# An antibody interface on a DUF4936 protein

The target is a DUF4936 domain-containing protein from unclassified Betaproteobacteria, possibly just one domain of it. The site is a helix and its neighbouring loops, and the binder is an antibody Fv.

Target sequence: MNYYVYYKLDPQAVLVARSRINELFEKIQQQFGVQGRWMRRRDDPTTYMEVYEGVKDETAFEAVMATEGPAVAPNRRLERFVSA

Starting Fv: VH: EVQLVESGGGLVQPGGSLRLSCAASGFSVYNYSIHWVRQAPGKGLEWVAKIRRQYGLIYYADSVKGRFTISADTSKNTAYLQMNSLRAEDTAVYYCSRFIFSRAEGSEVYWGQGTLVTVSS VL: DIQMTQSPSSLSASVGDRVTITCRASQDISIELAWYQQKPGKAPKLLIYSADTLESGVPSRFSGSRSGTDFTLTISSLQPEDFATYYCQQNYDIRAFTFGQGTKVEIK

The two are predicted to dock like this:
């Protein structure tokens, strides 16, 4: 399963979110072997996206995102994608 | 092939310093967490420190905070443990390790052979 | 830090016995618990990870289970090669992967 998680961040929150995303990515690699990527929307620089591809244990991954994700940003949208 | 090889152990006096090295091969120390775990003679395993170079994450056990410094040199693909203000209770075999646990993907657990540090007057 | 309380500290058992070793976590760690076997002069060997998942190449007489914050390693029929010390390790907290104190299993 491929996961795309997006939200908006106020400019003042970005430095704290950077520190917290690094810890979240560490947790995701430790538990799932997946390398996360943190991206910013080019045409709306207040919108950010986390990308996690090739996740096998969907139930455990979504539980971790529900528990740990809010430390990065509170209003998170999670989308699931598979190969077309 | 993933390998971890520790070096730099030896005999040192209390209050002295020693630097341990963990040479990695088969992966980059930049992209994976490197841990130090020690074992005093006849005693159990104790987690000591961790570095994730890519994210600038560094953590220590309370027993070593302020005395030990973990670092990594990506160009040499080597992690280091600088040990200062050494005490008799720091006497141990020191292992470097890499841990990933995934129920679905399997484990990626690697240990070096260990290097002995003896702190004795 | 998350404390792992492992018991017993040692035990003696005969070949063929069922052996049970427990670890209790000081807080919820989900399933993020590993079990290691260590023989003298060797690095630890992974037996079980994610509480109950058997590592490749480990005999099926080893099993793991979880009830809340209590974790159990079971050896269903102890063999002479199982003389070793066993450790649990929590890997829930990315800031510190703490170990239990260990259990020495002696064959008698």
């Amino acid at each position: 399963m491929n996961y795309y998680v997006y939200y908006k961040l106020d400019p003042q929150a970005v430095l704290v979110a950077r520190s917290r995303i690094n810890e979240l990515f560490e947790k995701i690699q430790q538990q799932f072997g997946v390398q996360g990527r943190w991206m910013r929307r080019r045409d709306d620089p207040t919108t950010y996206m986390e990308v996690y591809e090739g996740v096998k244990d969907e139930t455990a991954f979504e539980a971790v995102m529900a528990t740990e994700g809010p430390a990065v940003a509170p209003n998170r949208r999670l989308e699931r994608f598979v190969s077309a | 092939e993933v390998q971890l090889v520790e070096s730099g152990g030896g005999l040192v006096q209390p209050g002295g310093s020693l630097r341990l090295s963990c040479a990695a091969s088969g992966f980059s120390v930049y992209n994976y967490s490197i841990h130090w775990v020690r074992q005093a003679p006849g005693k159990g395993l104790e987690w000591v420190a961790k570095i994730r170079r890519q994210y600038g994450l560094i953590y220590y056990a309370d027993s070593v905070k302020g005395r030990f410094t973990i670092s990594a040199d990506t160009s040499k693909n080597t992690a280091y443990l600088q040990m200062n203000s050494l005490r008799a209770e720091d006497t141990a075999v020191y292992y470097c390790s890499r841990f990933i646990f995934s129920r679905a993907e399997g484990s990626e657990v690697y240990w070096g052979q260990g290097t002995l540090v003896t702190v004795s007057s | 830090d998350i404390q792992m309380t492992q018991s017993p500290s040692s035990l003696s058992a005969s070949v063929g016995d069922r052996v049970t070793i427990t670890c209790r976590a000081s807080q919820d760690i989900s399933i993020e618990l590993a079990w290691y076997q260590q023989k003298p002069g060797k690095a630890p060997k992974l037996l079980i990870y994610s509480a109950d998942t058997l590592e490749s190449g480990v005999p099926s007489r080893f099993s793991g289970s979880r009830s809340g914050t209590d974790f159990t390693l079971t050896i269903s029929s102890l063999q002479p090669e199982d003389f070793a010390t066993y450790y649990c390790q929590q890997n829930y907290d990315i800031r510190a992967f703490t170990f239990g104190q260990g259990t020495k299993v002696e064959i008698k």

The target helix presents Asn22, Glu23, Phe25, Glu26, Lys27, Gln29, Gln30, Gln31 and Phe32. Beside it lie loop residues Gly33 to Gln35, strand residue Gly54, and loop residues Lys56 and Asp57. Binder residues are always marked VH or VL, and unmarked ones belong to the target. Numbering runs sequentially along each chain and follows no antibody scheme.

Every structure and outcome here is a computed view of the interface, not a laboratory measurement. Each mutant is built on and compared with the current lead, initially the starting Fv.

## The helix face and its neighbouring loops

The first mutant combines VH Tyr55Phe, VH Ala104Ile, VL Tyr92Trp and VL Phe97Ile. VH Tyr55 lies against Asn22, Phe25 and Glu26 and hydrogen-bonds to Gln35. VH Ala104 touches Lys56 and Asp57, the VL Tyr92 backbone bonds to Lys27, and VL Phe97 meets Gln30. The result is a poorer predicted binder. Lacking a hydroxyl, VH Phe55 loses the Gln35 bond, while VL Ile97 leaves Gln30 and the VL Glu32 salt bridge to Lys27 disappears. Any of these losses may contribute.

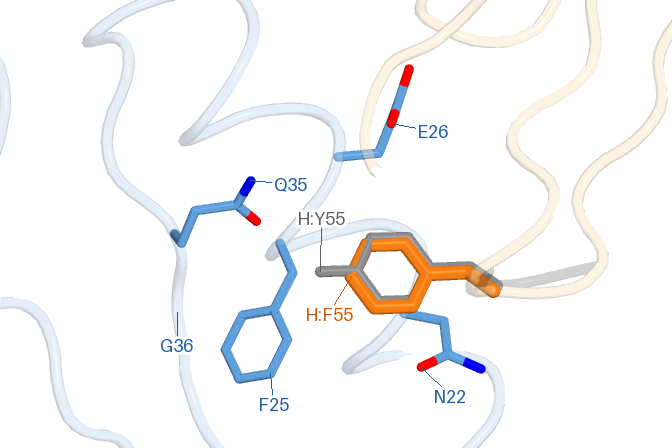
VH Tyr55Phe, with the old side chain in gray, the new one in orange, and target Asn22, Phe25, Glu26 and Gln35 in blue. Only one of the repeated predictions is pictured each time, with dashes for its possible hydrogen bonds; the discussion ignores those that don't recur across predictions.

Next come VH Arg52His, VH Glu105Arg and VL Asp93Asn. VH Arg52 forms a salt bridge with Glu26 and bonds to Gln29 and Gln35, VH Glu105 pairs with Lys56, and VL Asp93 has no lasting contact. This mutant is a better predicted binder and becomes the current lead. VH His52 keeps the Gln29 bond, while VH Arg105 lies against Gly33 and hydrogen-bonds to the backbone of Phe32 and Gly54. Arginine is a good donor to backbone carbonyls, but no single replacement can be credited.

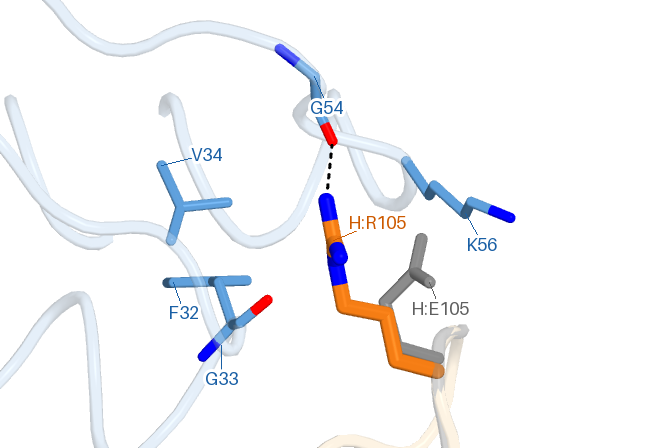
VH Glu105Arg beside target Phe32, Gly33, Gly54 and Lys56.

VH Phe99Tyr adds a hydroxyl to a residue that only grazes Gln30. Predicted binding is about the same, so the lead stands. VH Tyr99 bonds to Gln30 through its backbone, which suggests the hydroxyl itself adds little.

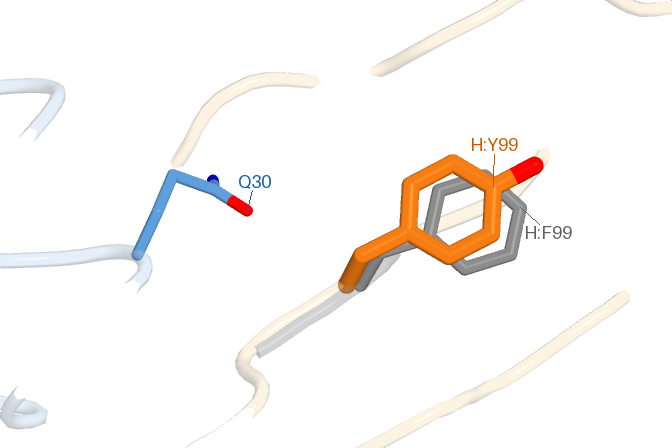
VH Phe99Tyr near target Gln30.

## Around target Glu23 and Glu26

VH Ser33Phe replaces a small residue that hydrogen-bonds to Glu26. It gives a much poorer predicted binder, which cannot be placed reliably on the target. A phenyl ring cannot make serine's bond and is probably too large for the space.

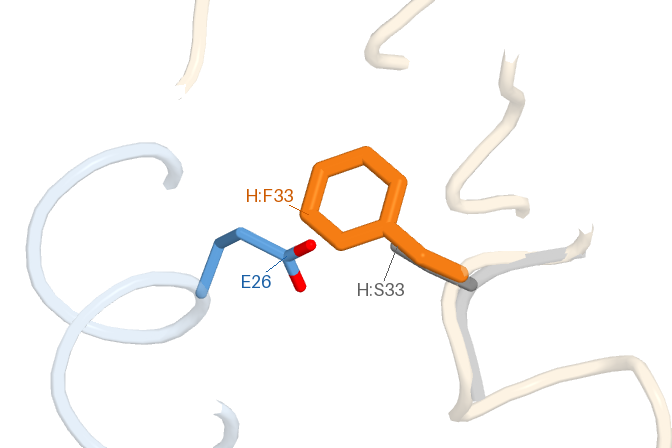
VH Ser33Phe, superimposed on the lead's pose, with target Glu26.

VH Leu57His alters a residue resting against Asn22, Glu23 and Glu26. This mutant is a poorer predicted binder. VH His57 gains a hydrogen bond to Glu26, but VH Tyr59 loses its bond to Glu23 and VL Glu32 its salt bridge to Lys27. The local gain apparently fails to repay the disturbance elsewhere.

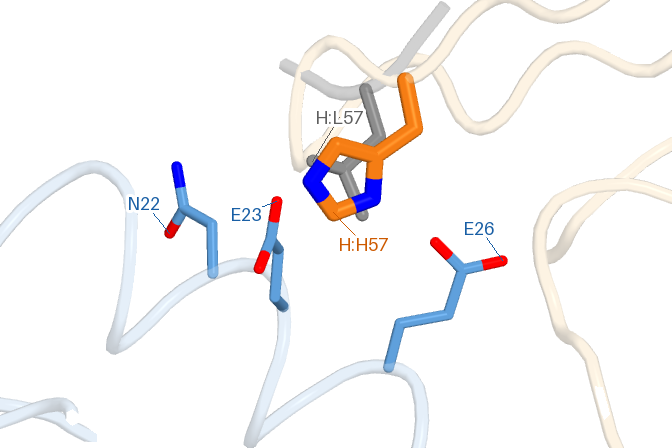
VH Leu57His with target Asn22, Glu23 and Glu26.

Another mutant joins VH Arg105Gly, VL Ile94Val and VL Phe97Tyr. In the lead, VH Arg105 bonds to the Phe32 and Gly54 backbone, VL Ile94 sits against Glu23, Glu26 and Lys27, and VL Phe97 touches Gln30. Together the replacements make a poorer predicted binder. VH Gly105 loses the backbone bonds, VL Val94 keeps the same neighbours, and VL Tyr97 adds a hydrogen bond to Gln30. Either shortened side chain could be responsible, but this mutant cannot separate the effects.

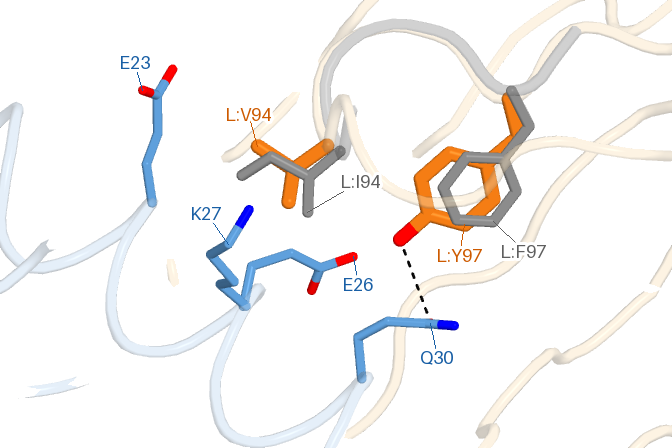
VL Ile94Val and VL Phe97Tyr with target Glu23, Glu26, Lys27 and Gln30.

Now consider VH Tyr32Asn, VH Ser33Pro, VH Ile100Val and VL Arg95Phe. VH Tyr32 touches Gln29, VH Ser33 bonds to Glu26, VH Ile100 brushes Gln29, Gln30 and Gly33, and VL Arg95 forms a salt bridge with Glu23. A much poorer predicted binder results. VH Asn32 leaves the target, VH Pro33 cannot bond to Glu26, and VL Phe95 lies against the helix with no charge to offer. The VH Phe101 backbone also loses its bond to Gln30. Stripping polar partners from so polar a helix is the likely cost.

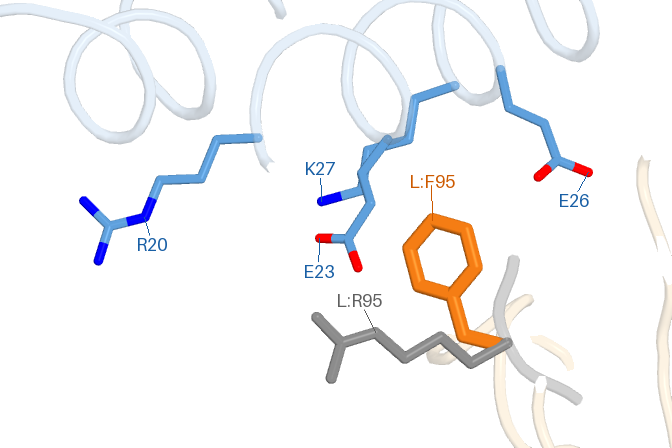
VL Arg95Phe near target Arg20, Glu23, Glu26 and Lys27.

VH Gln54Pro, VH Leu57Arg, VH Phe101Tyr and VH Ala104Tyr arrive together. The old residues respectively graze Gln35, cover Asn22, Glu23 and Glu26, bond backbone to backbone with Gln30, and touch Lys56 and Asp57. The mutant is a far poorer predicted binder, even though VH Arg57 forms salt bridges with both glutamates. VH Tyr59 loses its Glu23 bond, VH Tyr101 switches to Gln31, and VH Tyr104 moves to Phe32 and Ala60. The bulkier residues may be displacing the loops.

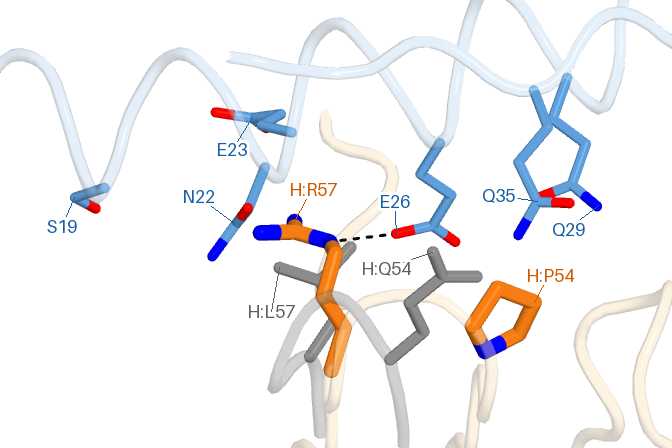
VH Leu57Arg and VH Gln54Pro with target Asn22, Glu23, Glu26 and Gln35.

VH Leu57Phe, made alone, puts an aromatic ring where leucine meets Asn22, Glu23 and Glu26. This is a much poorer predicted binder. The ring touches the same residues, but VH Tyr59 again loses its Glu23 bond, and the links from VH Arg105 to Phe32 and from VL Glu32 to Lys27 also break. Leucine's size and shape seem to let the surrounding polar contacts form.

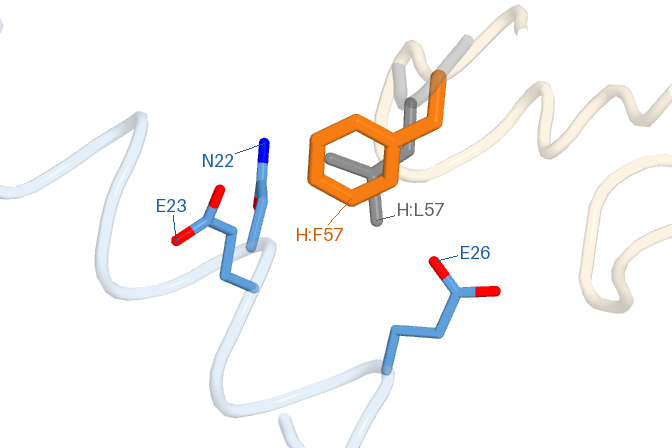
VH Leu57Phe against target Asn22, Glu23 and Glu26.

VH Tyr55Asn exchanges a ring lying against Asn22, Phe25 and Glu26 for a small amide. The mutant is a better predicted binder and takes over as the current lead. VH Asn55 retains the backbone bond to Asn22 and the contact with Phe25, and adds hydrogen bonds to Glu26 and Gln35. VH His52 also shifts its bond from Gln29 to Glu26. A compact polar group probably suits this spot, supplying bonds that the earlier phenylalanine could not.

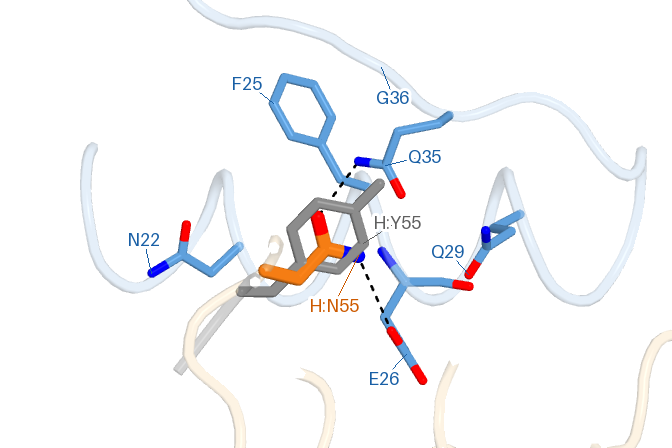
VH Tyr55Asn among target Asn22, Phe25, Glu26 and Gln35.

## Where the VL loops and CDR-H2 meet the helix

VL Arg95Trp replaces the arginine paired with Glu23. On its own it makes a far poorer predicted binder. VL Trp95 finds no stable contact with the target. In keeping with the earlier phenylalanine at this position, the positive charge appears to matter more than bulk.

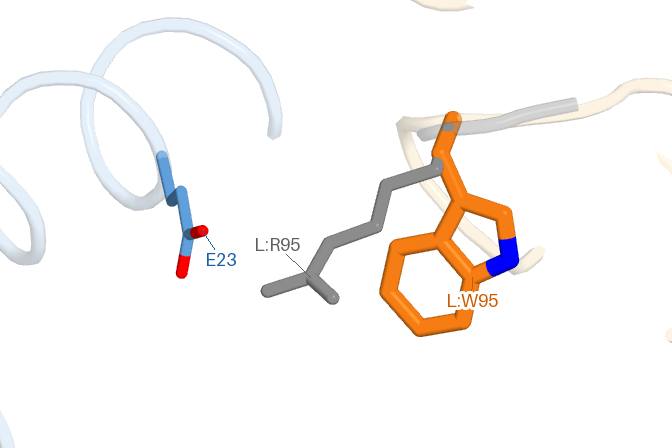
VL Arg95Trp near target Glu23.

The next mutant carries VH Tyr59Phe, VL Glu32Thr and VL Arg95Glu. VH Tyr59 and VL Arg95 both engage Glu23, while VL Glu32 pairs with Lys27. The combination is a much poorer predicted binder. All these interactions vanish, and VL Thr32 merely skims Gln31. Leaving Glu23 without these partners, and adding a like charge nearby, is a plausible cause.

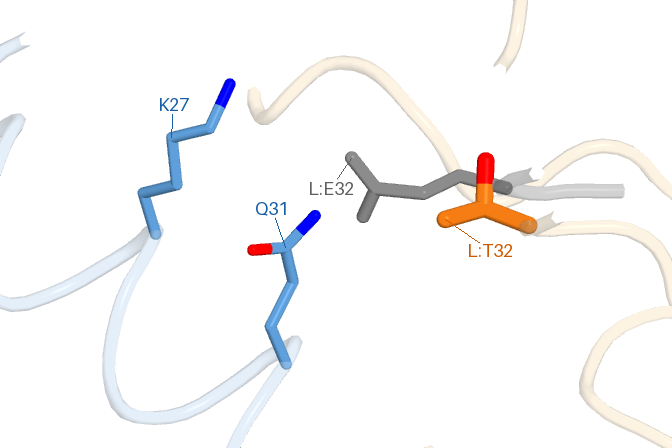
VL Glu32Thr with target Lys27 and Gln31.

VH Arg53Pro, VH Gln54Asp, VH Ile100Leu and VL Ile94Val are made together. VH Arg53 has no persistent target contact, VH Gln54 touches Gln35, VH Ile100 meets Gln29, and VL Ile94 rests against Glu23, Glu26 and Lys27. The outcome is a far poorer predicted binder with no dependable binding geometry, so contacts cannot explain it. Proline may distort CDR-H2, and aspartate adds negative charge near an acidic patch.

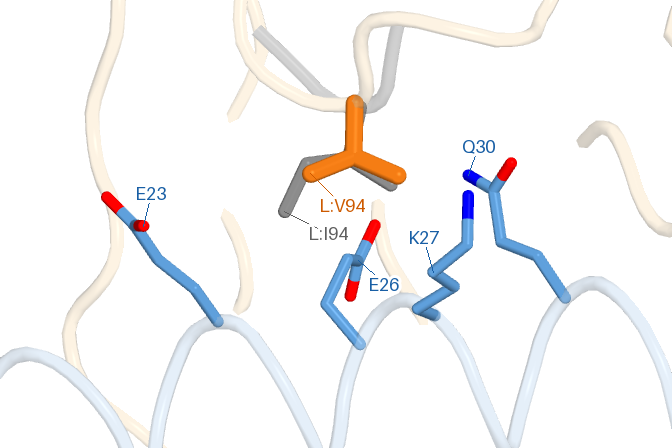
VL Ile94Val with target Glu23, Glu26, Lys27 and Gln30.

## CDR-H3 and the loops around it

Take next VH Ser102Ala, VH Ala104Lys, VL Ser30Thr and VL Phe97Tyr. VH Ser102 touches Phe32, VH Ala104 touches Lys56, VL Ser30 makes no consistent contact, and VL Phe97 lies against Gln30. This set yields a better predicted binder and is carried forward as the current lead. VH Ala102 stays against Phe32, VH Lys104 reaches Lys56 and Asp57, and neighbouring VH Arg103 gains a salt bridge to Asp57. VL Tyr97 and the VL Asn91 backbone both hydrogen-bond to Gln30. These gains seem to outweigh the lost links from VL Glu32 and VL Tyr92 to Lys27 and from VH Phe99 to Gln30, though each replacement's share is unknown.

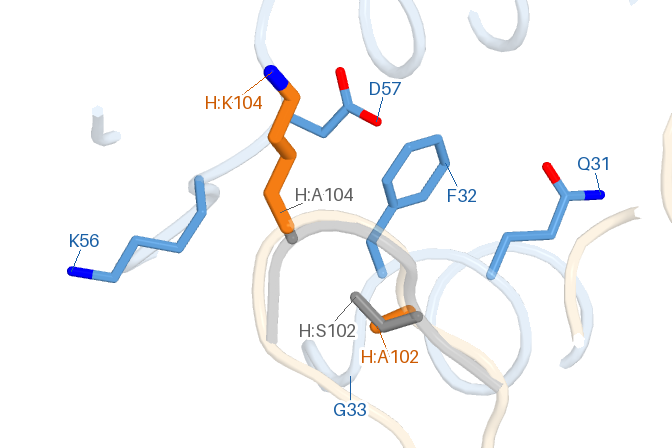
VH Ser102Ala and VH Ala104Lys beside target Phe32, Lys56 and Asp57.

VH Asn31Tyr, VH Leu57Tyr and VH Arg105His follow. The VH Asn31 backbone bonds to Gln29, VH Leu57 covers Asn22, Glu23 and Glu26, and VH Arg105 bonds to the Phe32 and Gly54 backbone. The mutant is a much poorer predicted binder. Both new tyrosines preserve the old contacts, but VH His105 retains only a contact with Gly33, and VH Tyr59 loses Glu23. That loss accompanies every replacement of VH Leu57, making VH Tyr57 the likeliest cause.

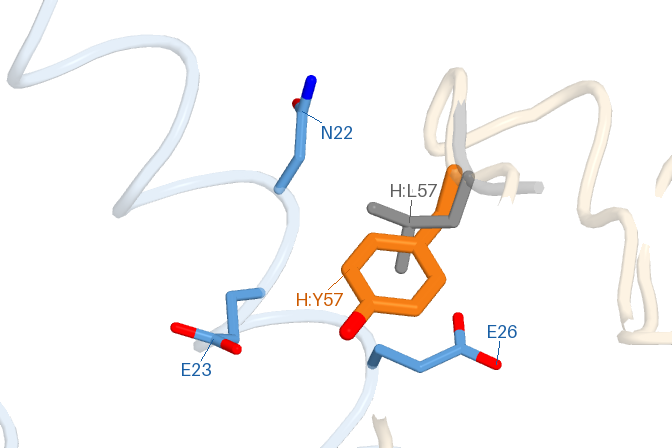
VH Leu57Tyr beside target Asn22, Glu23 and Glu26.

VH Arg105Gly, now alone, removes the side chain that lies against Gly33 and bonds to Phe32 and Gly54. It gives a comparable predicted binder, and the lead keeps its arginine. VH Gly105 only brushes Lys56, so those backbone bonds appear dispensable here. This casts suspicion on VL Ile94Val in the earlier mutant containing this glycine, although the lead has changed since.

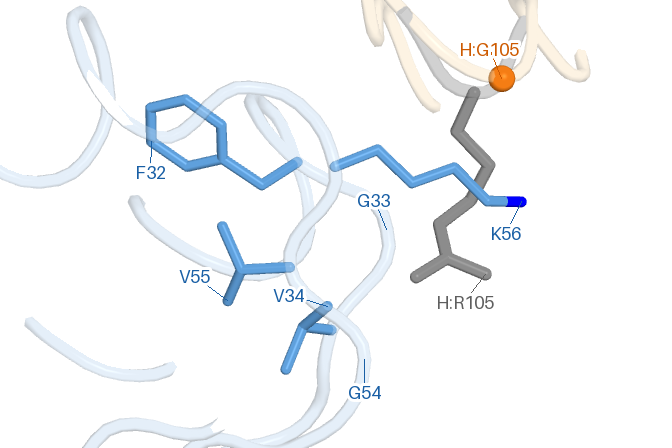
VH Arg105Gly with target Phe32, Gly33, Gly54 and Lys56.

VH Ser33Gly, VH Tyr59Leu, VH Ile100Gly and VL Ile94Thr form another mutant. VH Ser33 bonds to Glu26, VH Tyr59 bonds to Glu23, VH Ile100 touches Gln29 and Gln30, and VL Ile94 meets Glu23, Glu26 and Lys27. It is a far poorer predicted binder, and its position on the target is uncertain. Removing hydrogen-bond donors and nonpolar surface at once probably leaves too little to hold the helix.

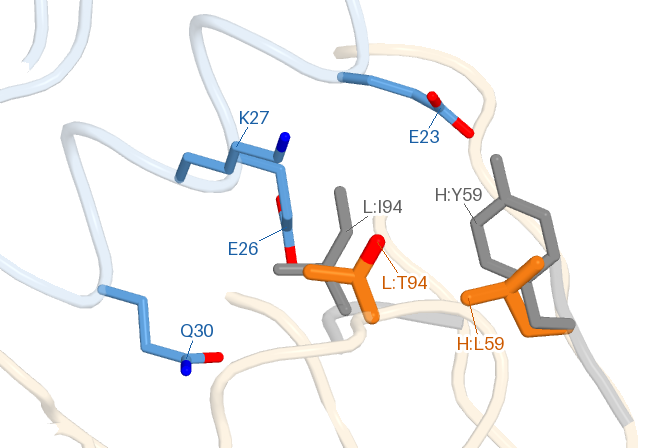
VL Ile94Thr and VH Tyr59Leu, superimposed on the lead's pose, with target Glu23, Glu26, Lys27 and Gln30.

## The interface as a whole

The best design is the current lead, a far better predicted binder than the starting Fv. Its VH carries Arg52His, Tyr55Asn, Ser102Ala, Ala104Lys and Glu105Arg, and its VL carries Ser30Thr, Asp93Asn and Phe97Tyr.

Final Fv: VH: EVQLVESGGGLVQPGGSLRLSCAASGFSVYNYSIHWVRQAPGKGLEWVAKIHRQNGLIYYADSVKGRFTISADTSKNTAYLQMNSLRAEDTAVYYCSRFIFARKRGSEVYWGQGTLVTVSS VL: DIQMTQSPSSLSASVGDRVTITCRASQDITIELAWYQQKPGKAPKLLIYSADTLESGVPSRFSGSRSGTDFTLTISSLQPEDFATYYCQQNYNIRAYTFGQGTKVEIK

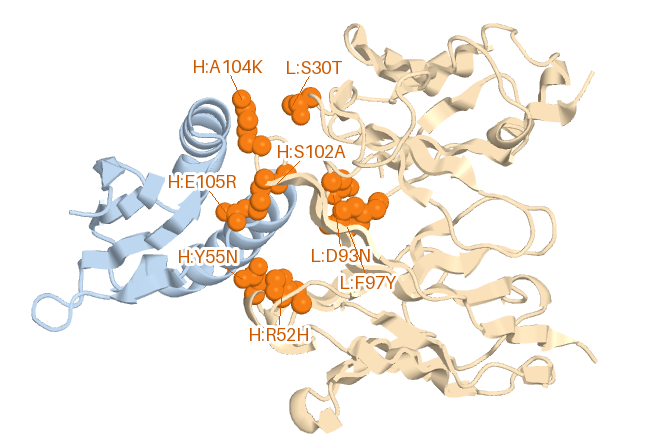
The whole complex, with the target in pale blue, the binder in pale orange and side chains that differ from the start as orange spheres.

Above all, the predictions favor well-fitted polar partners for target Glu23 and Glu26. Glu23 takes a positive charge from VL Arg95 and a hydroxyl from VH Tyr59. Glu26 pairs with VH Lys50 and accepts hydrogen bonds from the compact VH Ser33, VH His52 and VH Asn55. Medium-sized aliphatic residues, VH Leu57 and VL Ile94, fill the space alongside.

Further along the site, the favored design holds Gln30 with VH Ile100, VL Tyr97 and backbone hydrogen bonds, and faces Asp57 with basic residues at VH positions 103 and 104. Support for these side chains comes only from combined replacements. VH position 105 tolerates glycine, and VH position 99 accepts either phenylalanine or tyrosine.

The predictions disfavor bulk at VH position 33, rings at VH position 57, and loss of the positive charge at VL position 95. They also disfavor new contacts that come at the expense of the existing network around Glu23.